Q: The binder is a nanobody, and the target is a DUF3887 domain-containing protein from Spirosoma pollinicola.

Target sequence: MNHTTLFLIAGLLAHVAQAQTFRASATNSKLDSLAKLAQRFTNNNQPDSLYALMGDDFKKAISMNRVKQVLRGINKEAGEWISLESQAVTGGVAHYKAVFKLMSFNFYISQDKQGKIYTYLFKPL

Starting nanobody: QVQLQESGGGLVQPGGSLRLSCAASGSIVTKYYIGWYRQPPGKQREWVATINHYGDISYADSVKGRFAISRDNAKNTVYLQMNDLKPEDTAVYYCNAIFATTESWGQGTQVTVSS

Structure prediction before any mutation:
């Protein structure tokens, strides 16, 4: 089964010592809440609830059926999503190490002005 | 999927300026978070600047006040104006586009700052 575009791009992110102070309190809190909801809905196989977190521009590009396919693929290939380990926030995009039972990913999430998901991207470590 | 092509790199003396271009095709650039990244010789790729889909701009501390990112929607192109260049700015510069579940990279353009 294709991991549905989990790209083998070498994840090179700026590791900034001051990144922890950069817009950390407001932006991290909201994106952290969205990421944790996404984790819960993924683990509970709730694609409708996950799709409801996504913004209108995201939905124009990615259909509900595509989200269902991605969730099935993640569950099959990676198992349970165990943890989110915050790495950085750069340019309004939060980066986590997303630890699953069978593998881990770089995970990127951002929001639109309505607080809905605009970016939702998994990459190999 | 958007395709990205960087241009404008070259050899410049310290204190000089260059303007990099990231021309997008296959999709509208304003849908994307567009970032500039650089990879100095022998080092890991590092973030430089980002312009999001609303036009909000962010910079790495090392380039604030010297570099300026901008977007020309009519040309579907993002620019990086680099002023007061230093030898430590020497790198291959890449643009990057992120939207929804996808990420695209350009091929890179070499910037060399040397006397």

How does this design sit?

A: The complexes are computed models, and every binding outcome is a prediction drawn from them, not a measurement. Numbering runs sequentially along each chain, without an antibody scheme.

The binder's CDR3 lies between a target helix and strand. Binder F99, A100 and T101 meet target D57, F58 and A61 on the helix. Along the strand, binder I98 touches target T119 and L121, binder A100 pairs its backbone with target Y118 and Y120, and binder E103 forms a salt bridge with target K123.

Binder K31, Y33 and H53 also gather around target Y118. To either side, binder W47 and T50 cover target T90 and G91, while binder Y54 reaches target D112 and K113.

Q: Taking the best design so far as the parent each time, which way do T50N and A100W together shift predicted affinity?

A: Sharply downward. Binder T50 rests against target G91 and A100 against target F58, but the variant has no reliable docking arrangement. Tryptophan may crowd the helix, or asparagine may cover the glycine poorly; the swaps cannot be judged separately. The starting design remains the parent.

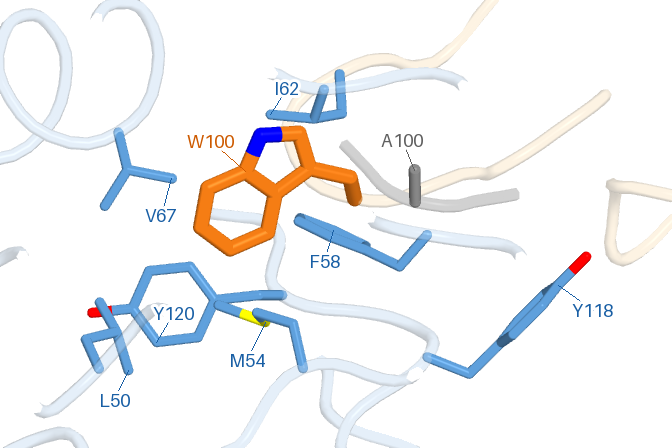
A100W near target F58, Y118 and Y120, with the old side chain gray, the new one orange and target residues blue. Throughout, dashed lines are the polar contacts of just the one model drawn; the text follows the consensus of the predictions, so the two can differ.

Q: Claim: the Y54E variant and the parent bind about equally. True or false?

A: False; the variant is predicted to bind far better. The CDR2 tyrosine touches target D112 and K113 and hydrogen-bonds to the K113 backbone. Glutamate gives up D112 but keeps both K113 interactions as the binder repositions. Its negative charge plausibly suits the neighboring lysine, although no salt bridge appears. Y54E is carried forward.

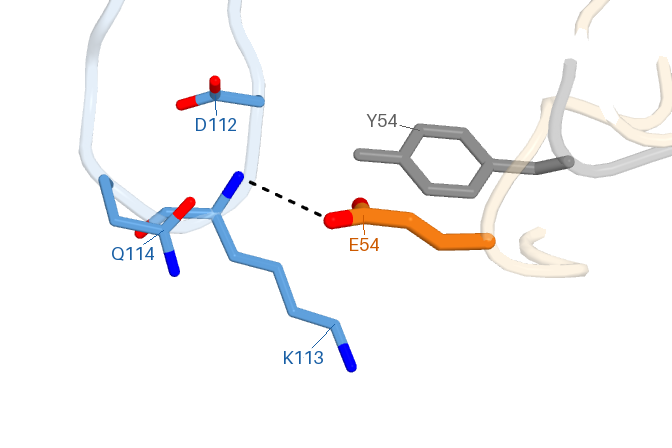
Y54E beside target D112, K113 and Q114.

Q: Does F99L improve, impair or maintain binding?

A: It likely impairs it severely. The CDR3 phenylalanine lies against target D57, A61 and Y118, and with leucine the complex cannot be modeled with confidence. Leucine is still hydrophobic, so the ring's reach or flat shape may be what matters. F99 stays.

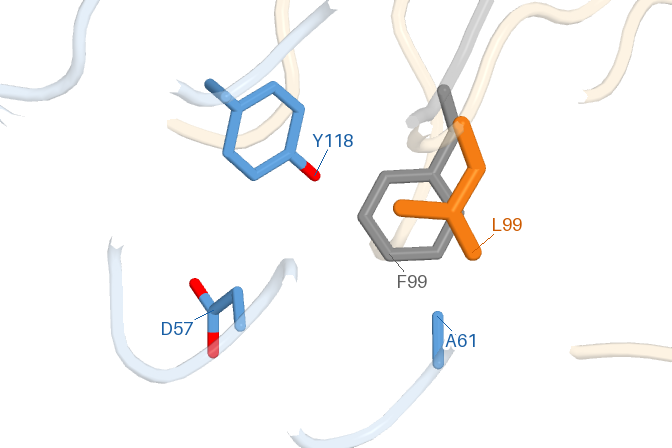
F99L with target D57, A61 and Y118.

Q: Is Y33L an upgrade?

A: No, it is a large predicted downgrade. In the parent, this CDR1 tyrosine spans target V93, S110 and Y118 and hydrogen-bonds to S110. Leucine retains only V93, and the binder settles differently. This patch seems to need both a broad ring and a polar tip, so Y33 stays.

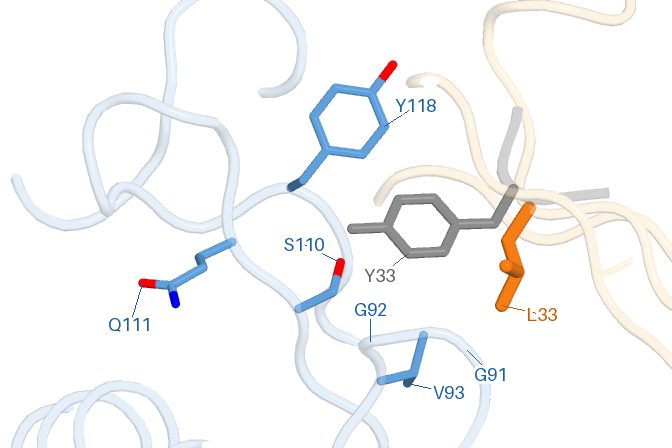
Y33L among target V93, S110 and Y118.

Q: Could E54K give the binder a tighter hold?

A: No, the expected hold is far looser. Binder E54 lies against target K113 and bonds to its backbone, whereas the lysine variant finds no dependable placement. Repulsion between the lysines is a reasonable inference, consistent with glutamate outperforming neutral tyrosine. E54 stays.

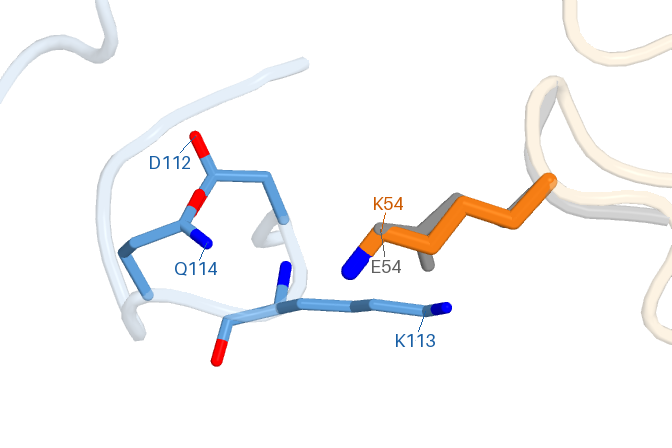
E54K near target D112 and K113, with the variant laid onto the earlier design's pose.

Q: Which better describes S58R, a stronger binder than the parent or a weaker one?

A: A weaker one, by prediction. The CDR2 serine only grazes target G91, while arginine makes fuller contact with it. The contacts do not explain the loss, though arginine may pay for confining a flexible, charged side chain. The swap is dropped.

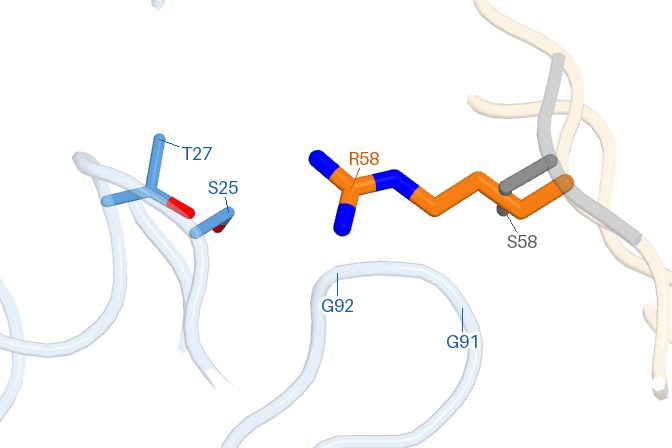
S58R near target G91 and G92.

Q: In which direction do E54R and A100F together move affinity?

A: It likely drops steeply. The parent's E54 engages target K113, and its A100 touches target F58 while pairing with the strand; the variant's placement is too uncertain to assign contacts. Arginine may repeat lysine's apparent charge problem, and phenylalanine may fit poorly, but neither is isolated. Both are dropped.

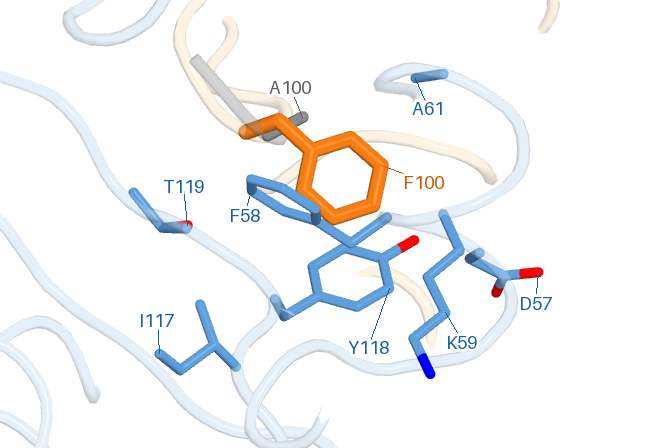
A100F near target D57, F58 and Y118, with the variant laid onto the earlier design's pose.

Q: Claim: a variant with H53N and T102Y binds about as well as the parent. True or false?

A: False; it is predicted to bind better. In CDR2, asparagine keeps histidine's contact with target Y118 and adds a hydrogen bond to it. In CDR3, threonine only brushes target L121, whereas tyrosine reaches target I62. The binder shifts, and its E54 loses the bond to the target K113 backbone. Either swap or both could supply the gain, and both are carried forward.

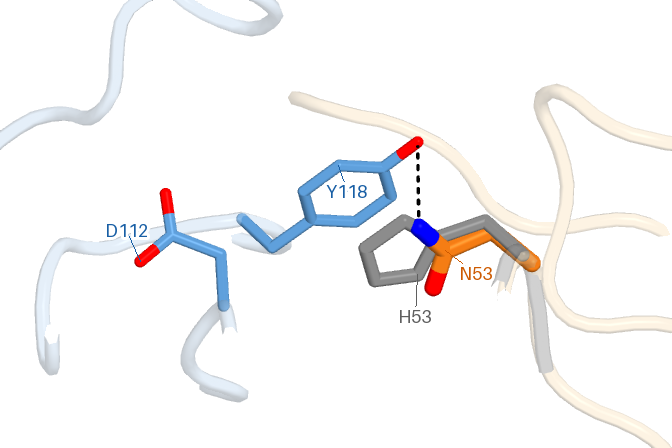
H53N beside target D112 and Y118.

Q: Would A100H improve, impair or maintain binding?

A: It likely improves it. Histidine keeps alanine's contact with target F58 and its backbone pairing with target Y120. It also lies against target D57 and Y118 and still bonds to the Y118 backbone. A compact, polar ring plausibly suits this partly aromatic, partly acidic site.

Elsewhere, binder E54 regains target D112 and the K113 backbone bond, and binder I98 gains a backbone hydrogen bond to target Y118. Binder N53 loses its bond to that tyrosine, and binder F99 retains only target A61. This variant becomes the parent.

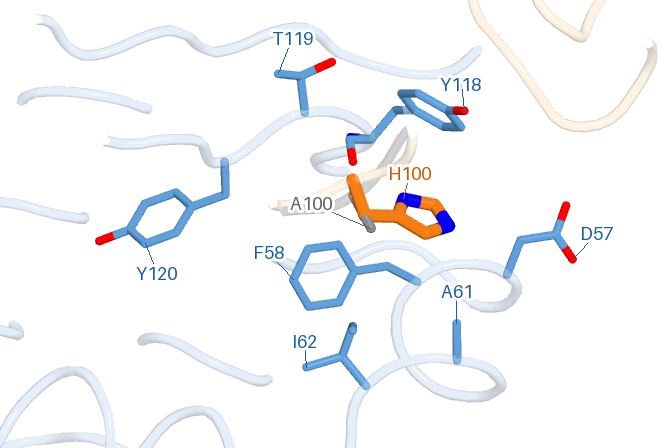
A100H among target D57, F58, Y118 and Y120.

Q: Is N53H, restoring the original residue, an upgrade?

A: No, the prediction is a major downgrade. Both side chains touch target Y118, but with histidine, binder E54 loses target D112 and binder I98 loses its bond to target Y118. The bulkier ring may disturb how the loops seat. This isolates a benefit of N53 in the current parent, and it stays.

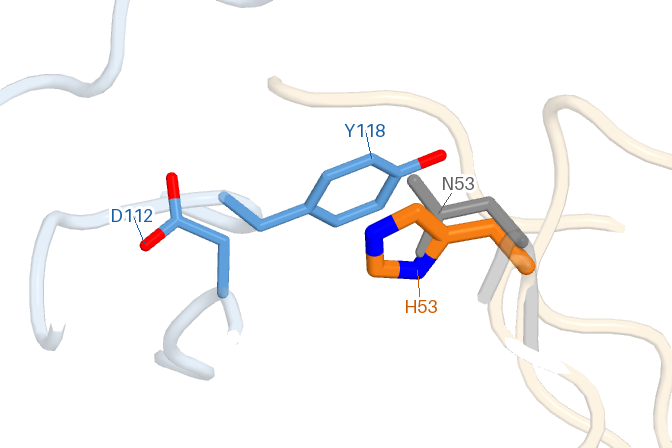
N53H next to target D112 and Y118.

Q: Could Y102T, also a reversion, tighten the hold?

A: No, the modeled hold is much looser. Binder Y102 now only skims target L121, as does threonine, so direct contact does not explain it. Binder H100 gains a bond to the target D57 backbone, but binder E54, I98 and E103 lose their links to target D112, Y118 and L121, respectively. Tyrosine may help position CDR3, and it stays.

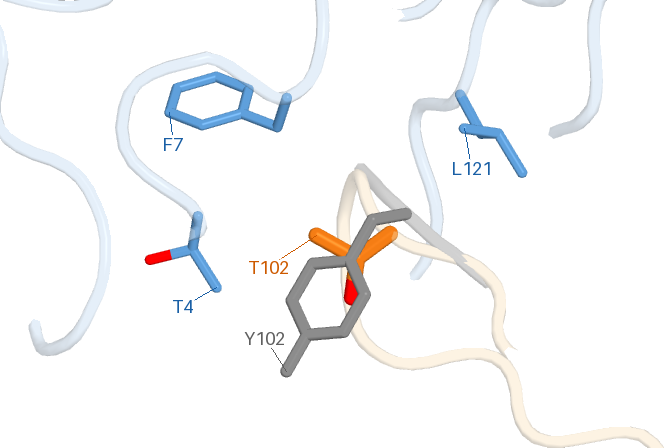
Y102T near target T4, F7 and L121, with the old binder laid onto the new pose.

Q: Is the F99I variant stronger or weaker than the parent?

A: It is expected to be weaker. Phenylalanine rests on target A61, while isoleucine merely grazes target Y118. Binder N53 and H100 gain hydrogen bonds with that tyrosine, but binder I98 loses its own, and binder E54 leaves target D112. Like leucine, isoleucine seems a poor substitute for the ring's reach toward the helix. F99 stays.

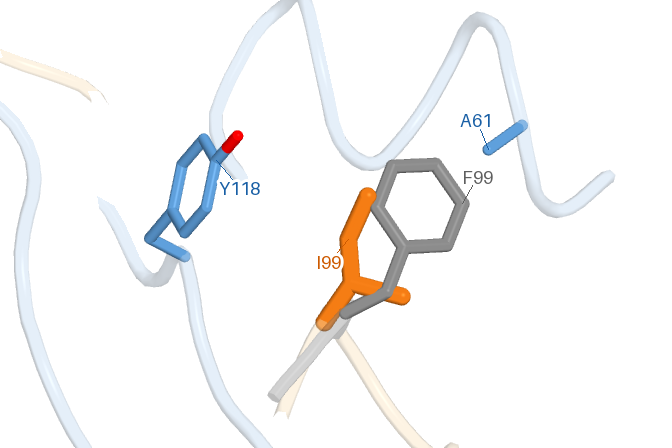
F99I with target A61 and Y118.

Q: Which way do T50I and I98F together shift affinity?

A: Far downward, in the prediction. Binder T50 covers target G91, and binder I98 touches target T119 and bonds through its backbone to target Y118. No trustworthy arrangement emerges for the variant. Both swaps add bulk close to the target's strands, so crowding is possible at either site. Neither is kept.

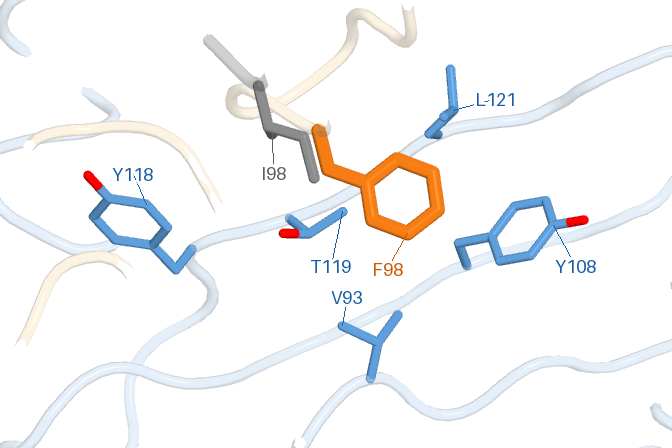
I98F near target V93, Y118, T119 and L121.

Q: Claim: combining I34V with N53H leaves binding about equal to the parent's. True or false?

A: False; predicted binding is far worse. Neither isoleucine nor valine at CDR1 position 34 steadily contacts the target. Histidine still touches target Y118, and the same links from binder E54 and I98 disappear as with N53H alone. That swap could account for the loss, leaving the effect of I34V unclear. The parent stands.

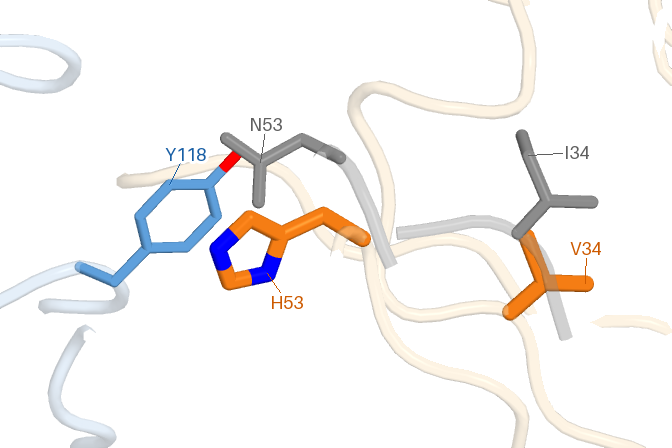
N53H and I34V, shown with target Y118.

Q: Do D56Q and H100Y together improve, impair or maintain binding?

A: They likely impair it badly. Binder D56 in CDR2 lightly touches target K113, while glutamine has no lasting contact. Tyrosine keeps histidine's neighbors and adds target A61, and binder T101 gains target Y120, but position 100 loses its bond to the target Y118 backbone. Losing that bond or the negative charge near K113 could outweigh the extra contact. Both swaps are dropped.

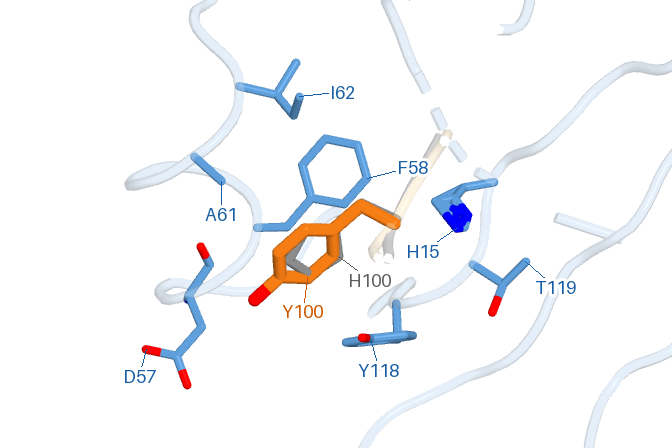
H100Y among target D57, F58, A61 and Y118.

Q: Is I98L an upgrade?

A: No, more of a predicted sidegrade. Leucine keeps the backbone hydrogen bond to target Y118 but loses isoleucine's contact with target T119. That suggests the side-chain contact contributes little, or that a similarly sized hydrophobic residue serves just as well. The parent keeps I98.

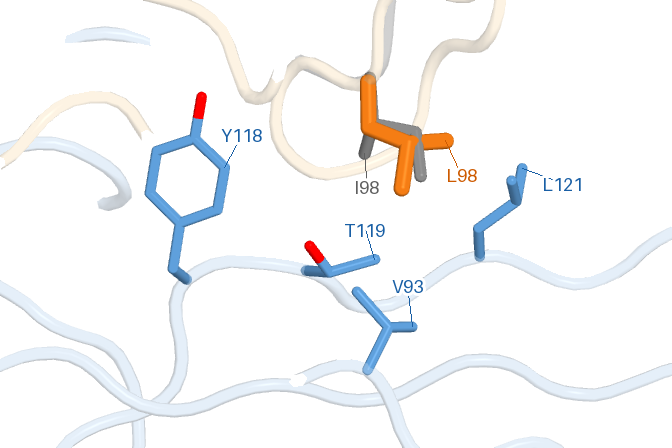
I98L near target Y118, T119 and L121.

Q: Could H100W give a tighter hold?

A: No, the computed hold is far looser. Tryptophan leaves histidine's side-chain contacts with target D57 and Y118 for a site lined by target M54, F58, I62, R66, V67 and Y120, with its backbone paired to the strand.

The binder reorients, gaining contacts through Y33 and F99, but binder I98 loses its bond to target Y118 and binder T101 leaves target F58. The large ring appears to fit only at a cost to the surrounding interface. H100 stays.

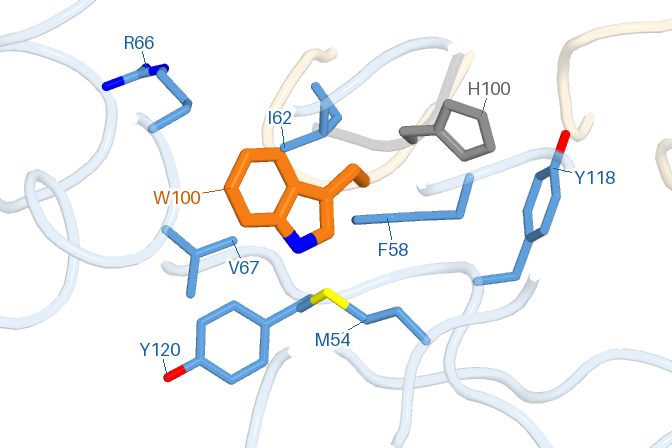
H100W among target M54, F58, I62, R66, V67 and Y120.

Q: Does K31W make a stronger binder than the parent or a weaker one?

A: A much weaker one is predicted. Binder K31 in CDR1 hydrogen-bonds through its backbone to target Y118, and the tryptophan variant has no convincing bound model. Tryptophan has the same backbone atoms, so its bulk or the lost charge may be responsible. K31 stays.

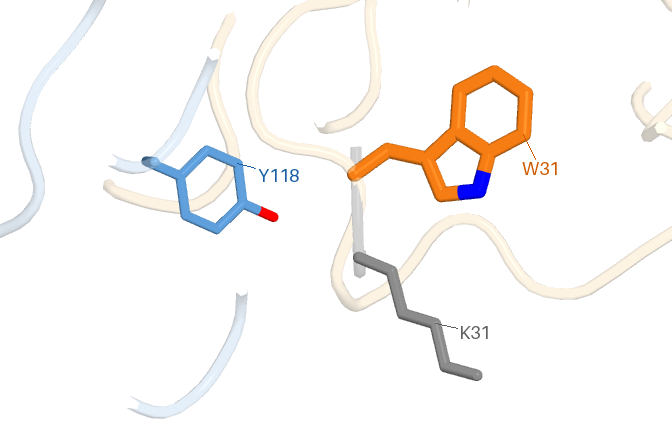
K31W beside target Y118.

Q: Which design comes out best overall?

A: The one carrying H53N, Y54E, A100H and T102Y. It has a confidently modeled interface and is predicted to bind far better than the start.

Its sequence: QVQLQESGGGLVQPGGSLRLSCAASGSIVTKYYIGWYRQPPGKQREWVATINNEGDISYADSVKGRFAISRDNAKNTVYLQMNDLKPEDTAVYYCNAIFHTYESWGQGTQVTVSS

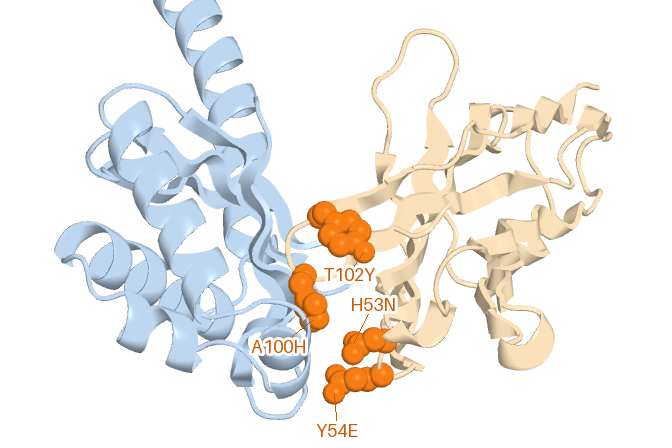
The whole final complex, with the target pale blue, the binder pale orange and side chains that differ from the start as orange spheres.

Q: What does this target want from a binder?

A: The predictions favor an interface centered on target Y118, approached by binder K31, Y33, N53, I98 and H100. They favor tyrosine at binder 33 to span target V93 and S110, compact asparagine at 53, and glutamate at 54 beside target K113.

In CDR3, they favor isoleucine or leucine at 98, phenylalanine at 99 against target A61, and histidine at 100 between helix and strand. Tyrosine is preferred at 102 despite little direct contact. Binder W47 and T50 over target T90 and G91, T101 against target F58, and the E103 salt bridge to target K123 complete the interface, though none is varied alone.

They argue against positive charge at binder 54, arginine at 58, histidine at 53, tryptophan at 31 or 100, and aliphatic replacements for the rings at 33 and 99. Added contact does not by itself raise predicted affinity: the favored side chains seem to fit while leaving the neighboring loops well seated.